The target is a polymerase nucleotidyl transferase domain-containing protein from Synechococcales.

Target sequence: MTSIPPPLVTREALRAFTQRLVEHLAPQKVILFGSQARGRARWDSDADILVVMPFEGSSFEQRLTMLQVGASSFPVDLLLCRPEAAAQRYDWGDPFIREALDHGEVLHG

Starting nanobody sequence: EVQLVESGGGLVQPGGSLRLSCAASGFTLDDYIMAWFRQAPGKEREGVSGINIRRGFTYYADSVKGRFTISSDNAKNTVYLQMNSLRPEDTAVYYCARSFDDKSELFYEADYVYWGKGTLVTVSS

Computed backbone of the complex, before any changes:
């Protein structure tokens, strides 16, 4: 008989992930958004996380570094923006940036 | 093999219009951000417009907002840039570019992996 699996994403796991990012990368902001922040997550839902920080080189390679540093045991969907880009996208009405900044749960910053 | 082929450039009078096309092959448009950049002679290349089909978002540099419209035709795997009310300062080589993925930054050249050879737009009386 199959039981309901425990959630993959917990607040304890999110805090640990965030703390590892803070210790190694010093991000300006780390914000949970999407279904986890709205309280509508399923047991297997990803964590949608916005990270705002300056960086050089491609954001793709920086996101890979963040996933390695964060060492999450759960699926993470990272959105990474430089601070000036986050402001620009907010002004442009980017729905994911606005959701995160306006309604997200701040994990750091 | 990823290829991006721009077309539609030419000579046009101020106030005129052109439509640029970027025919893409070797990938599906919705997995990436597609963008137009331009470079005037002796100047740095700058972002013009971009489209994130998966996330349903288009964006424009302030200098072209209200005059240029980016769109896509996924059946033809093609991105378009409709350029209206053209000005002499819009004269440049226009490049189509594809990002690493659909989470890349807007107008950040380091996030764009594949580039077309460009199409020249000249706005002159």
């Amino acid at each position: 008989m199959t039981s309901i699996p425990p959630p993959l994403v917990t607040r304890e796991a999110l805090r640990a992930f965030t703390q590892r990012l803070v210790e190694h990368l010093a991000p300006q902001k780390v914000i949970l958004f999407g279904s986890q922040a709205r309280g509508r997550a399923r047991w297997d839902s990803d964590a949608d996380i916005l990270v705002v920080m300056p960086f050089e080189g491609s954001s793709f390679e920086q996101r890979l570094t963040m996933l390695q540093v964060g060492a999450s045991s759960f699926p993470v969907d990272l959105l990474l923006c430089r601070p000036e880009a986050a402001a620009q996208r907010y002004d442009w009405g980017d729905p994911f940036i606005r959701e995160a900044l306006d309604h997200g749960e701040v994990l750091h910053g | 093999e990823v290829q991006l082929v721009e077309s539609g450039g030419g000579l046009v009078q101020p106030g005129g219009s052109l439509r640029l096309s970027c025919a893409a092959s070797g990938f599906t448009l919705d997995d990436y951000i597609m963008a137009w950049f331009r470079q005037a002679p002796g100047k740095e290349r700058e972002g013009v417009s971009g489209i994130n089909i998966r996330r349903g978002f288009t964006y424009y540099a302030d200098s072209v907002k209200g005059r240029f419209t980016i769109s896509s035709d996924n059946a033809k795997n093609t991105v378009y840039l409709q350029m209206n009310s053209l000005r002499p300062e819009d004269t440049a080589v226009y490049y189509c570019a594809r990002s690493f993925d659909d989470k890349s930054e807007l107008f950040y050249e380091a996030d764009y992996v594949y580039w077309g050879k460009g199409t020249l737009v000249t706005v002159s009386s």

Every structure and effect described here comes from a computer model's prediction of the interface, not from measurement.

The first mutant changes Ser104 to Leu in the binder's CDR3 loop, where the serine only grazes the target's Ser59 and Arg63. Predicted binding is far weaker, and the nanobody can no longer be placed reliably on the target. A residue with little contact may still have little room, and a branched hydrocarbon probably crowds this spot or distorts the loop. The starting design remains the running best.

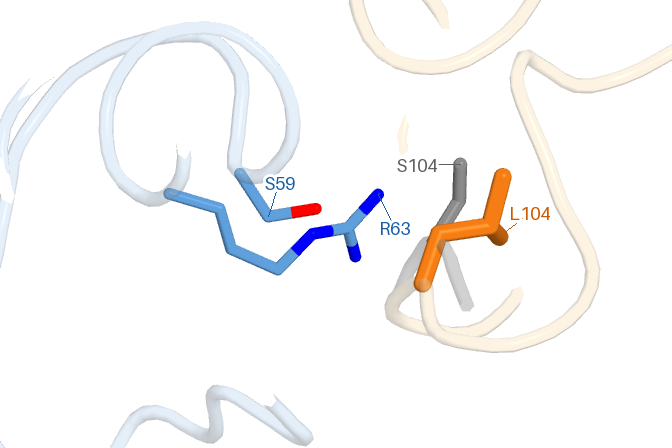
Ser104 to Leu beside target Ser59 and Arg63, with the old side chain in gray, the new one in orange and target residues in blue. In every panel, a dashed line is a polar contact in that particular model; the text goes by what most predictions agree on, which may be fewer bonds.

In CDR2, the swap of Phe57 to Trp enlarges a ring that rests against the target's Pro95. The modelled interface is about as good as before, and the swap is not kept. Tryptophan reaches target Phe96 as well as Pro95, but binder Glu105 loses its hydrogen bond to the backbone of target Arg82, so gain and loss may cancel.

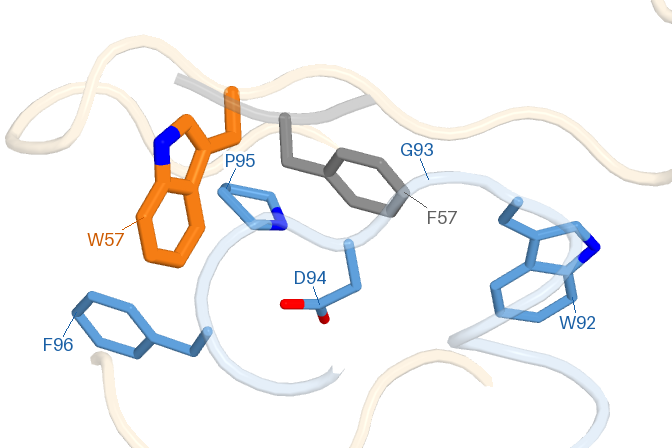
Phe57 to Trp beside the target stretch from Trp92 to Phe96.

The next mutant combines Tyr59 to Lys in CDR2 with Leu106 to Phe in CDR3, replacing residues that both lie against the target's Trp92. The modelled interface deteriorates, and neither swap is retained. Lys59 still touches Trp92 and forms a hydrogen bond to target Gln88, but Phe106 finds no stable partner. Binder Phe107 also leaves Trp92, while binder Tyr108 loses its contact with target Phe55 and its hydrogen bond to target Gly57. CDR3 appears to be unsettled, though the effects of the two swaps cannot be separated here.

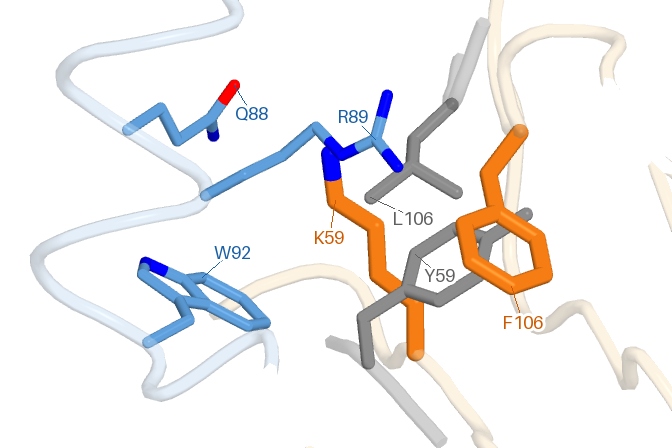
Tyr59 to Lys and Leu106 to Phe, with target Gln88, Arg89 and Trp92.

Arg55 to Ile removes a charge from CDR2 at a point where the arginine leans on the target's Phe96. Predicted binding is stronger, and this mutant becomes the running best. Isoleucine touches both Pro95 and Phe96 of the target. A compact hydrocarbon plausibly suits these nonpolar rings better than a long, flexible side chain whose charged tip prefers water.

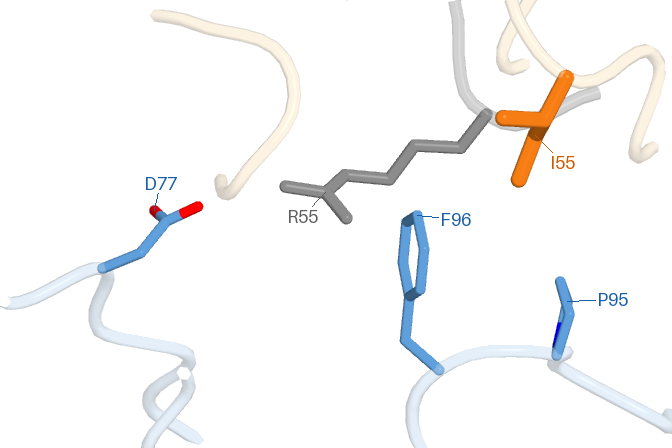
Arg55 to Ile, with target Asp77, Pro95 and Phe96.

Asp101 to Glu lengthens a CDR3 side chain that forms a salt bridge with the target's Arg63. The result is weaker predicted binding, so aspartate stays. Glutamate makes the same salt bridge, and the contacts therefore do not explain the difference. Its extra methylene may simply be awkward to accommodate.

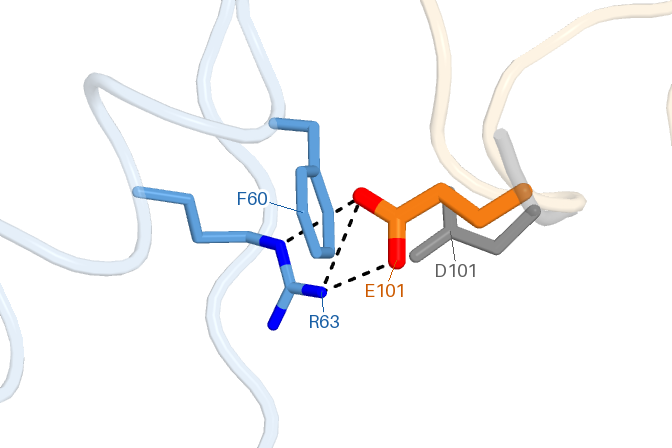
Asp101 to Glu near target Phe60 and Arg63.

Tyr59 to Lys is now made alone, exchanging the binder ring that lies against target Trp92 for a flexible, positively charged chain. The modelled interface deteriorates and the swap is dropped. Lysine keeps contact with Trp92, but binder Phe107 loses it, and binder Glu105 gives up its packing and backbone hydrogen bond with target Arg82. The tyrosine may thus help to seat CDR3 in addition to making its own contact.

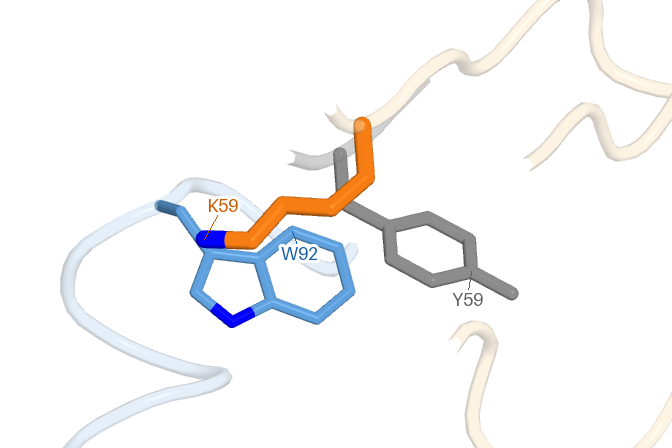
Tyr59 to Lys beside target Trp92.

Glu105 to Lys reverses a charge in CDR3. The glutamate lies along the target's Arg82, pairing with its charge and forming a hydrogen bond to its backbone. Predicted binding becomes far weaker, with no dependable arrangement of the complex, and the running best is unchanged. The likely cause is that an attraction to the arginine has become a repulsion.

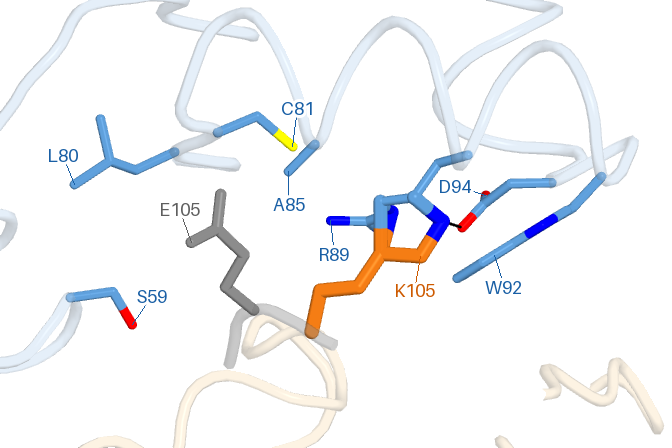
Glu105 to Lys, with target residues including Ser59, Leu80, Cys81, Ala85 and Arg89.

Further along CDR3, Tyr108 to Leu removes a ring that touches the target's Phe55, Gly57, Ser58 and Arg82, along with a hydrogen bond to the Gly57 backbone. Predicted binding hardly changes, and tyrosine is retained. Leucine touches only Phe55. Elsewhere, binder Ala110 meets target Ser58 and binder Asp111 bonds to the backbone of target Phe60, while binder Phe100 and Glu105 lose some packing. The loop seems able to redistribute its contacts, making the tyrosine less important than its broad footprint suggests.

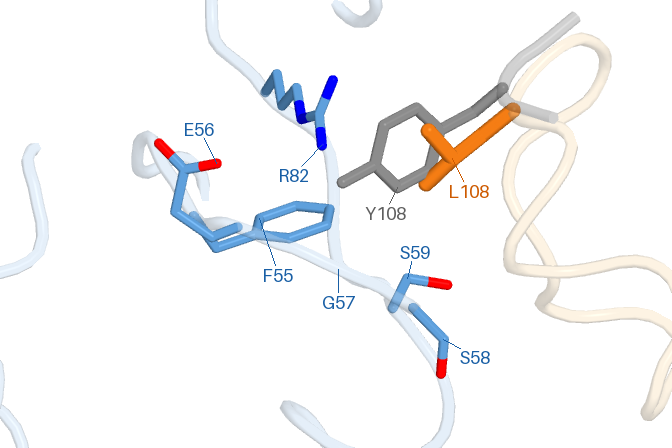
Tyr108 to Leu, with target Arg82 and the stretch from Phe55 to Ser59.

Asp101 to Gly removes the binder side chain that pairs with target Arg63. The modelled interface holds about level, and the running best stays as it is. Glycine makes no lasting contact; binder Ala110 and Asp111 settle against target Ser58, while binder Phe100, Glu105 and Tyr108 shed some packing. Since losing the salt bridge is tolerated and lengthening the side chain is not, size may matter more than charge here.

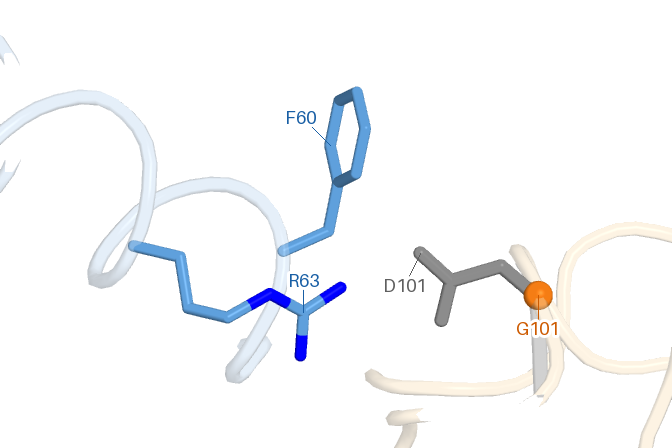
Asp101 to Gly near target Phe60 and Arg63.

Glu105 to His puts a largely neutral ring in place of the binder carboxylate that engages target Arg82. Predicted binding is weaker, and the mutant is set aside. Histidine rests on target Ala85 instead of Arg82. Binder Lys103 gains a backbone hydrogen bond with target Arg63, but binder Tyr108 comes away from target Phe55 and Gly57. Removing the negative charge therefore seems costly even when it is not reversed.

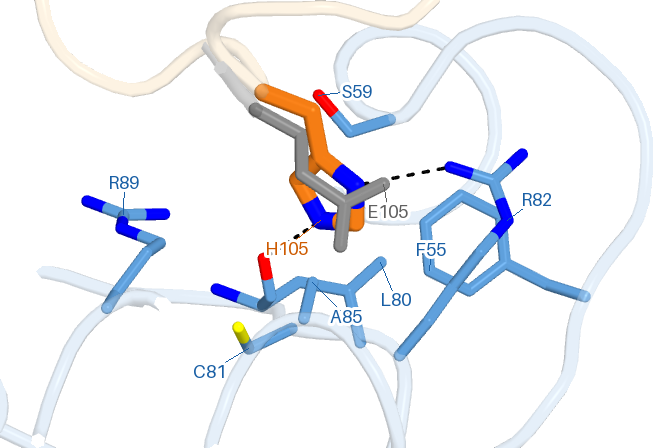
Glu105 to His, with target residues including Phe55, Arg82 and Ala85.

Glu105 to Leu is paired with Tyr108 to Phe, stripping CDR3 of both the charge that meets target Arg82 and the hydroxyl of the tyrosine that bonds to target Gly57. The modelled interface deteriorates sharply and the binder's position becomes uncertain, so both swaps are discarded. Loss of the carboxylate would fit the other results at position 105, but a contribution from the phenylalanine cannot be excluded.

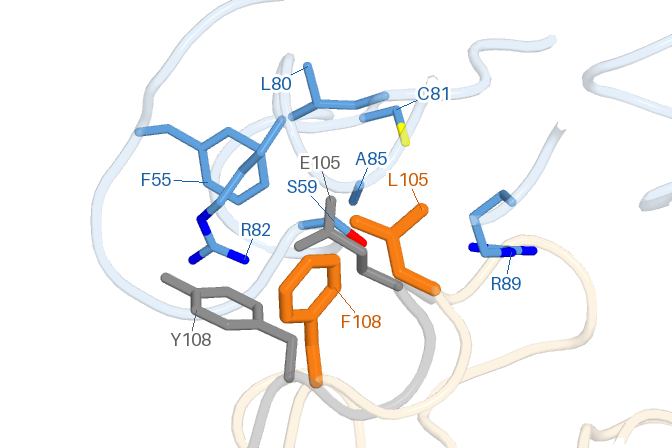
Glu105 to Leu and Tyr108 to Phe, with target residues including Phe55, Ser59 and Arg82.

Leu106 to Ile moves the branch point of a CDR3 side chain that nestles against the target's Arg89 and Trp92. The modelled interface improves, and Ile106 joins Ile55 in the running best. Isoleucine has the same partners, so the contacts offer no clear explanation. Branching closer to the backbone may steady the loop or give a closer fit against the tryptophan.

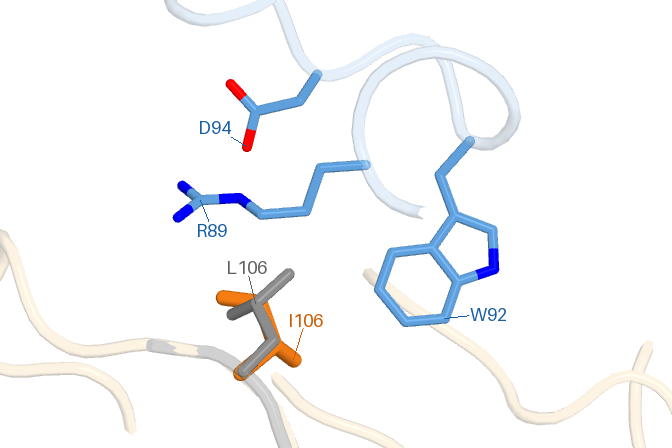
Leu106 to Ile, with target Arg89, Trp92 and Asp94.

Tyr59 to Trp enlarges a binder residue that, in the running best, touches target Trp92 and Asp94 and forms a hydrogen bond to the latter. Weaker predicted binding follows, and tyrosine stays. Tryptophan keeps only the Trp92 contact, and binder Ile106 parts from target Arg89. An aromatic ring alone is apparently insufficient, and the site seems to favor tyrosine's size and the placement of its hydroxyl.

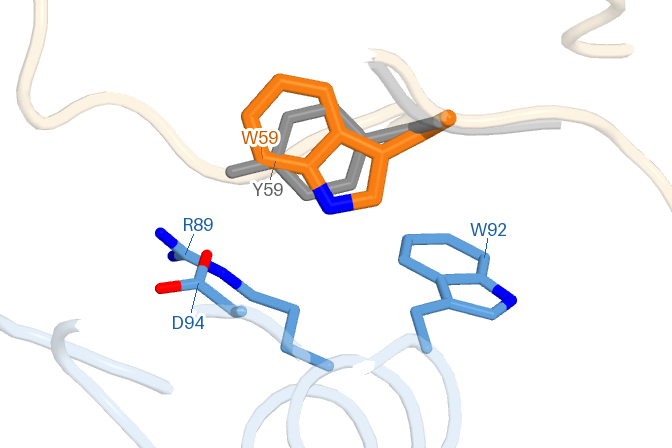
Tyr59 to Trp, with target Arg89, Trp92 and Asp94.

Another mutant combines Asn52 to Met in CDR2 with Asp111 to Gly in CDR3. The asparagine makes only glancing contact with target Phe96, whereas the aspartate sits against target Ser59 and forms hydrogen bonds to its side chain and backbone. Predicted binding is stronger, and both swaps enter the running best. Methionine settles onto Phe96, while glycine has no regular partner. Binder Ala110 gains contact with target Ser58, and binder Tyr108 withdraws from target Phe55 and Gly57. Better nonpolar cover of Phe96, a freer CDR3 backbone or both could be responsible, since neither swap is tested alone.

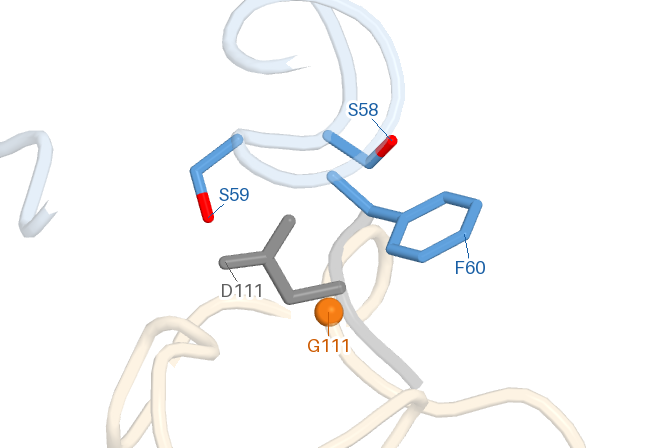
Asp111 to Gly, with target Ser58, Ser59 and Phe60.

Tyr59 to Arg places a positive charge where the binder's phenol ring meets target Trp92 and bonds to target Asp94. The modelled interface deteriorates greatly, leaving no trustworthy placement of the binder, and the swap is rejected. Arginine could in principle pair with the aspartate, but like lysine and tryptophan it probably cannot reproduce the fit of tyrosine's ring and hydroxyl.

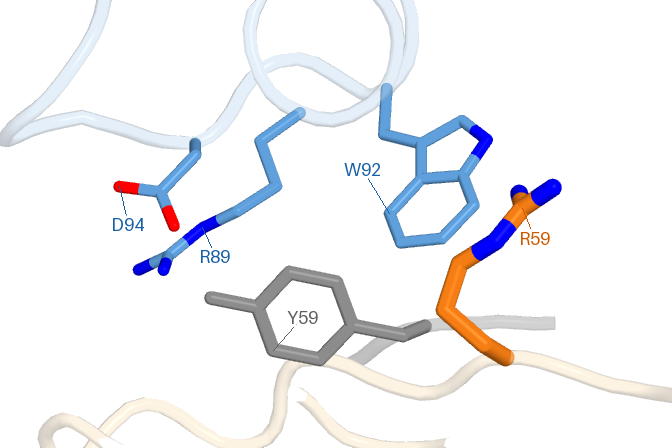
Tyr59 to Arg, with target Arg89, Trp92 and Asp94.

Ile55 to Arg and Glu105 to Asp together restore an original CDR2 residue and shorten a CDR3 acid. In the running best, the isoleucine touches target Phe96, while the glutamate pairs with target Arg82 and now forms hydrogen bonds to the side chain and backbone of target Ser59. Predicted binding is far weaker, and neither swap is kept. Arg55 touches target Pro95 and Phe96, Asp105 preserves the glutamate's interactions, and binder Lys103 loses contact with target Arg63. These modest changes do not account for so large a decline. The earlier advantage of isoleucine suggests that the reversal contributes, and the shorter acid may also strain the loop.

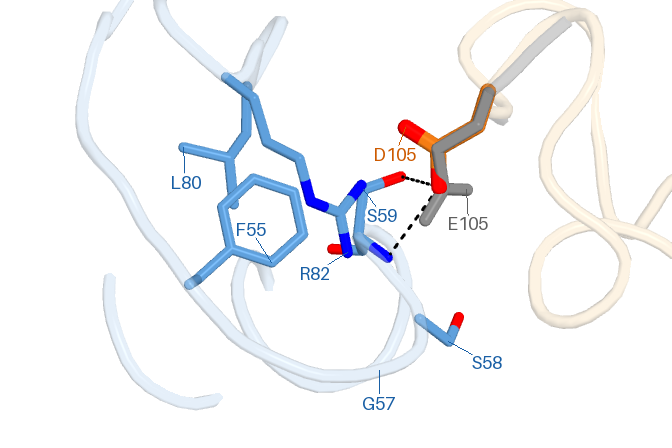
Glu105 to Asp, with target residues including Ser59, Leu80 and Arg82.

Phe107 to Tyr adds a hydroxyl to a CDR3 ring that lies against the target's Trp92. The modelled interface deteriorates severely, so phenylalanine remains. Tyrosine still meets Trp92, and binder Ile55 and Phe57 gain contacts with target Pro95 and Trp92, respectively. However, binder Tyr59 separates from target Asp94, and binder Lys103 from target Arg63. Accommodating the hydroxyl may shift the binder enough to disrupt interactions that matter more than those gained.

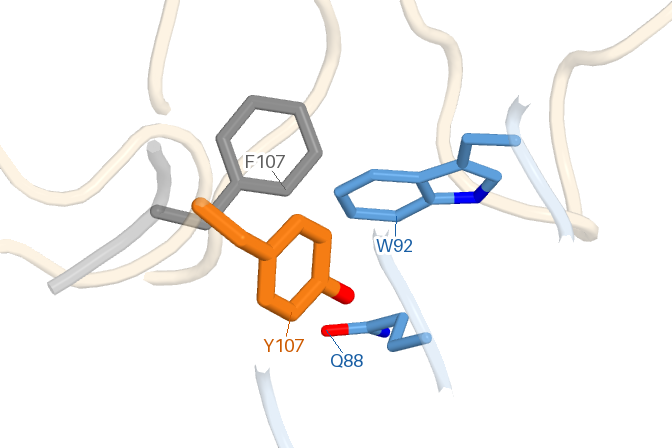
Phe107 to Tyr beside target Gln88 and Trp92.

Phe100 to His substitutes a smaller, more polar ring for the one that CDR3 presents to target Phe60. Predicted binding is essentially unchanged, and the swap is not carried forward. Histidine maintains the Phe60 contact, although binder Lys103 slips off target Arg63. Either flat ring seems adequate at this position.

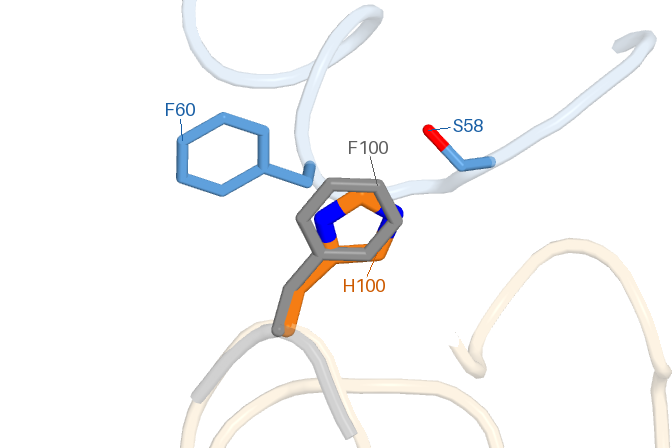
Phe100 to His beside target Ser58 and Phe60.

Asp101 to Tyr puts an aromatic ring in place of the binder's salt bridge partner for target Arg63. Predicted binding is much weaker, no well-defined complex emerges, and aspartate is retained. With glycine tolerated and glutamate unfavorable, excess bulk is a more likely cause than the missing charge.

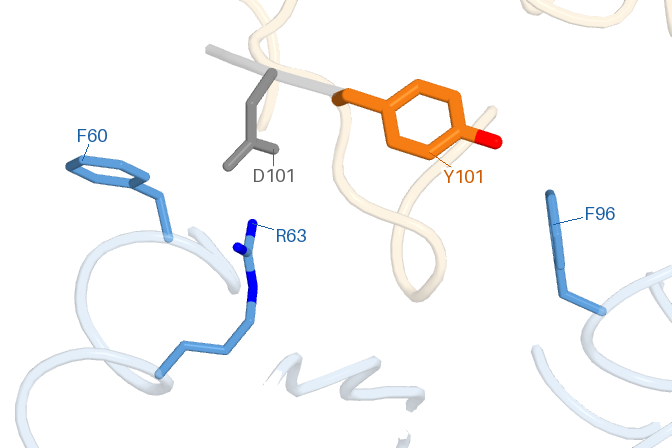
Asp101 to Tyr, with the mutant laid onto the earlier design's pose beside target Phe60, Arg63 and Phe96.

The best design overall carries Asn52 to Met, Arg55 to Ile, Leu106 to Ile and Asp111 to Gly. Its predicted binding is far stronger than that of the starting nanobody, and its interface is modelled with confidence.

Final nanobody sequence: EVQLVESGGGLVQPGGSLRLSCAASGFTLDDYIMAWFRQAPGKEREGVSGIMIRIGFTYYADSVKGRFTISSDNAKNTVYLQMNSLRPEDTAVYYCARSFDDKSEIFYEAGYVYWGKGTLVTVSS

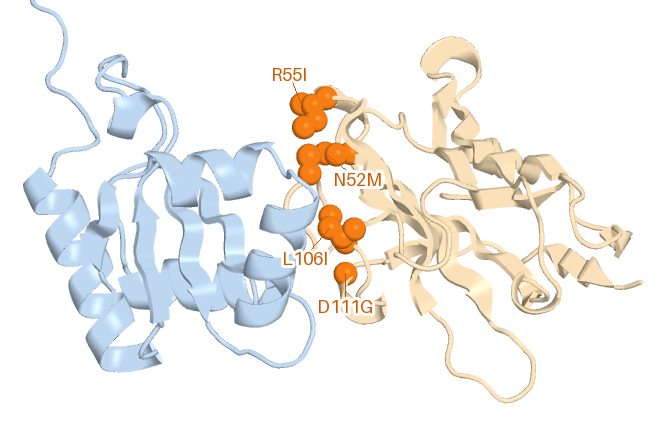
The whole final complex, with the target in pale blue, the binder in pale orange and the side chains that differ from the start as orange spheres.

Against this target, the predictions favor a close, mostly nonpolar fit over the stretch from Trp92 to Phe96. Binder Ile55 and Met52 cover target Phe96, although the methionine is supported only in combination with Gly111. Binder Phe57 lies along target Gly93 to Pro95, and tryptophan serves about equally well there. The preferences around target Trp92 are stricter: the binder does best with isoleucine at 106, phenylalanine at 107, and tyrosine at 59, which also forms a hydrogen bond to target Asp94.

The main polar anchor appears to be binder Glu105, which reaches target Arg82 and Ser59. Nearby, the predictions favor small side chains, namely serine at binder position 104 and aspartate or glycine at 101. There is more latitude at binder position 100, where histidine can replace phenylalanine against target Phe60, and at 108, where leucine can replace tyrosine. The changes to avoid in the binder are added bulk at 101 or 104, loss or reversal of the negative charge at 105, arginine at 55, a hydroxyl on the ring at 107, and a positively charged side chain or larger ring at 59.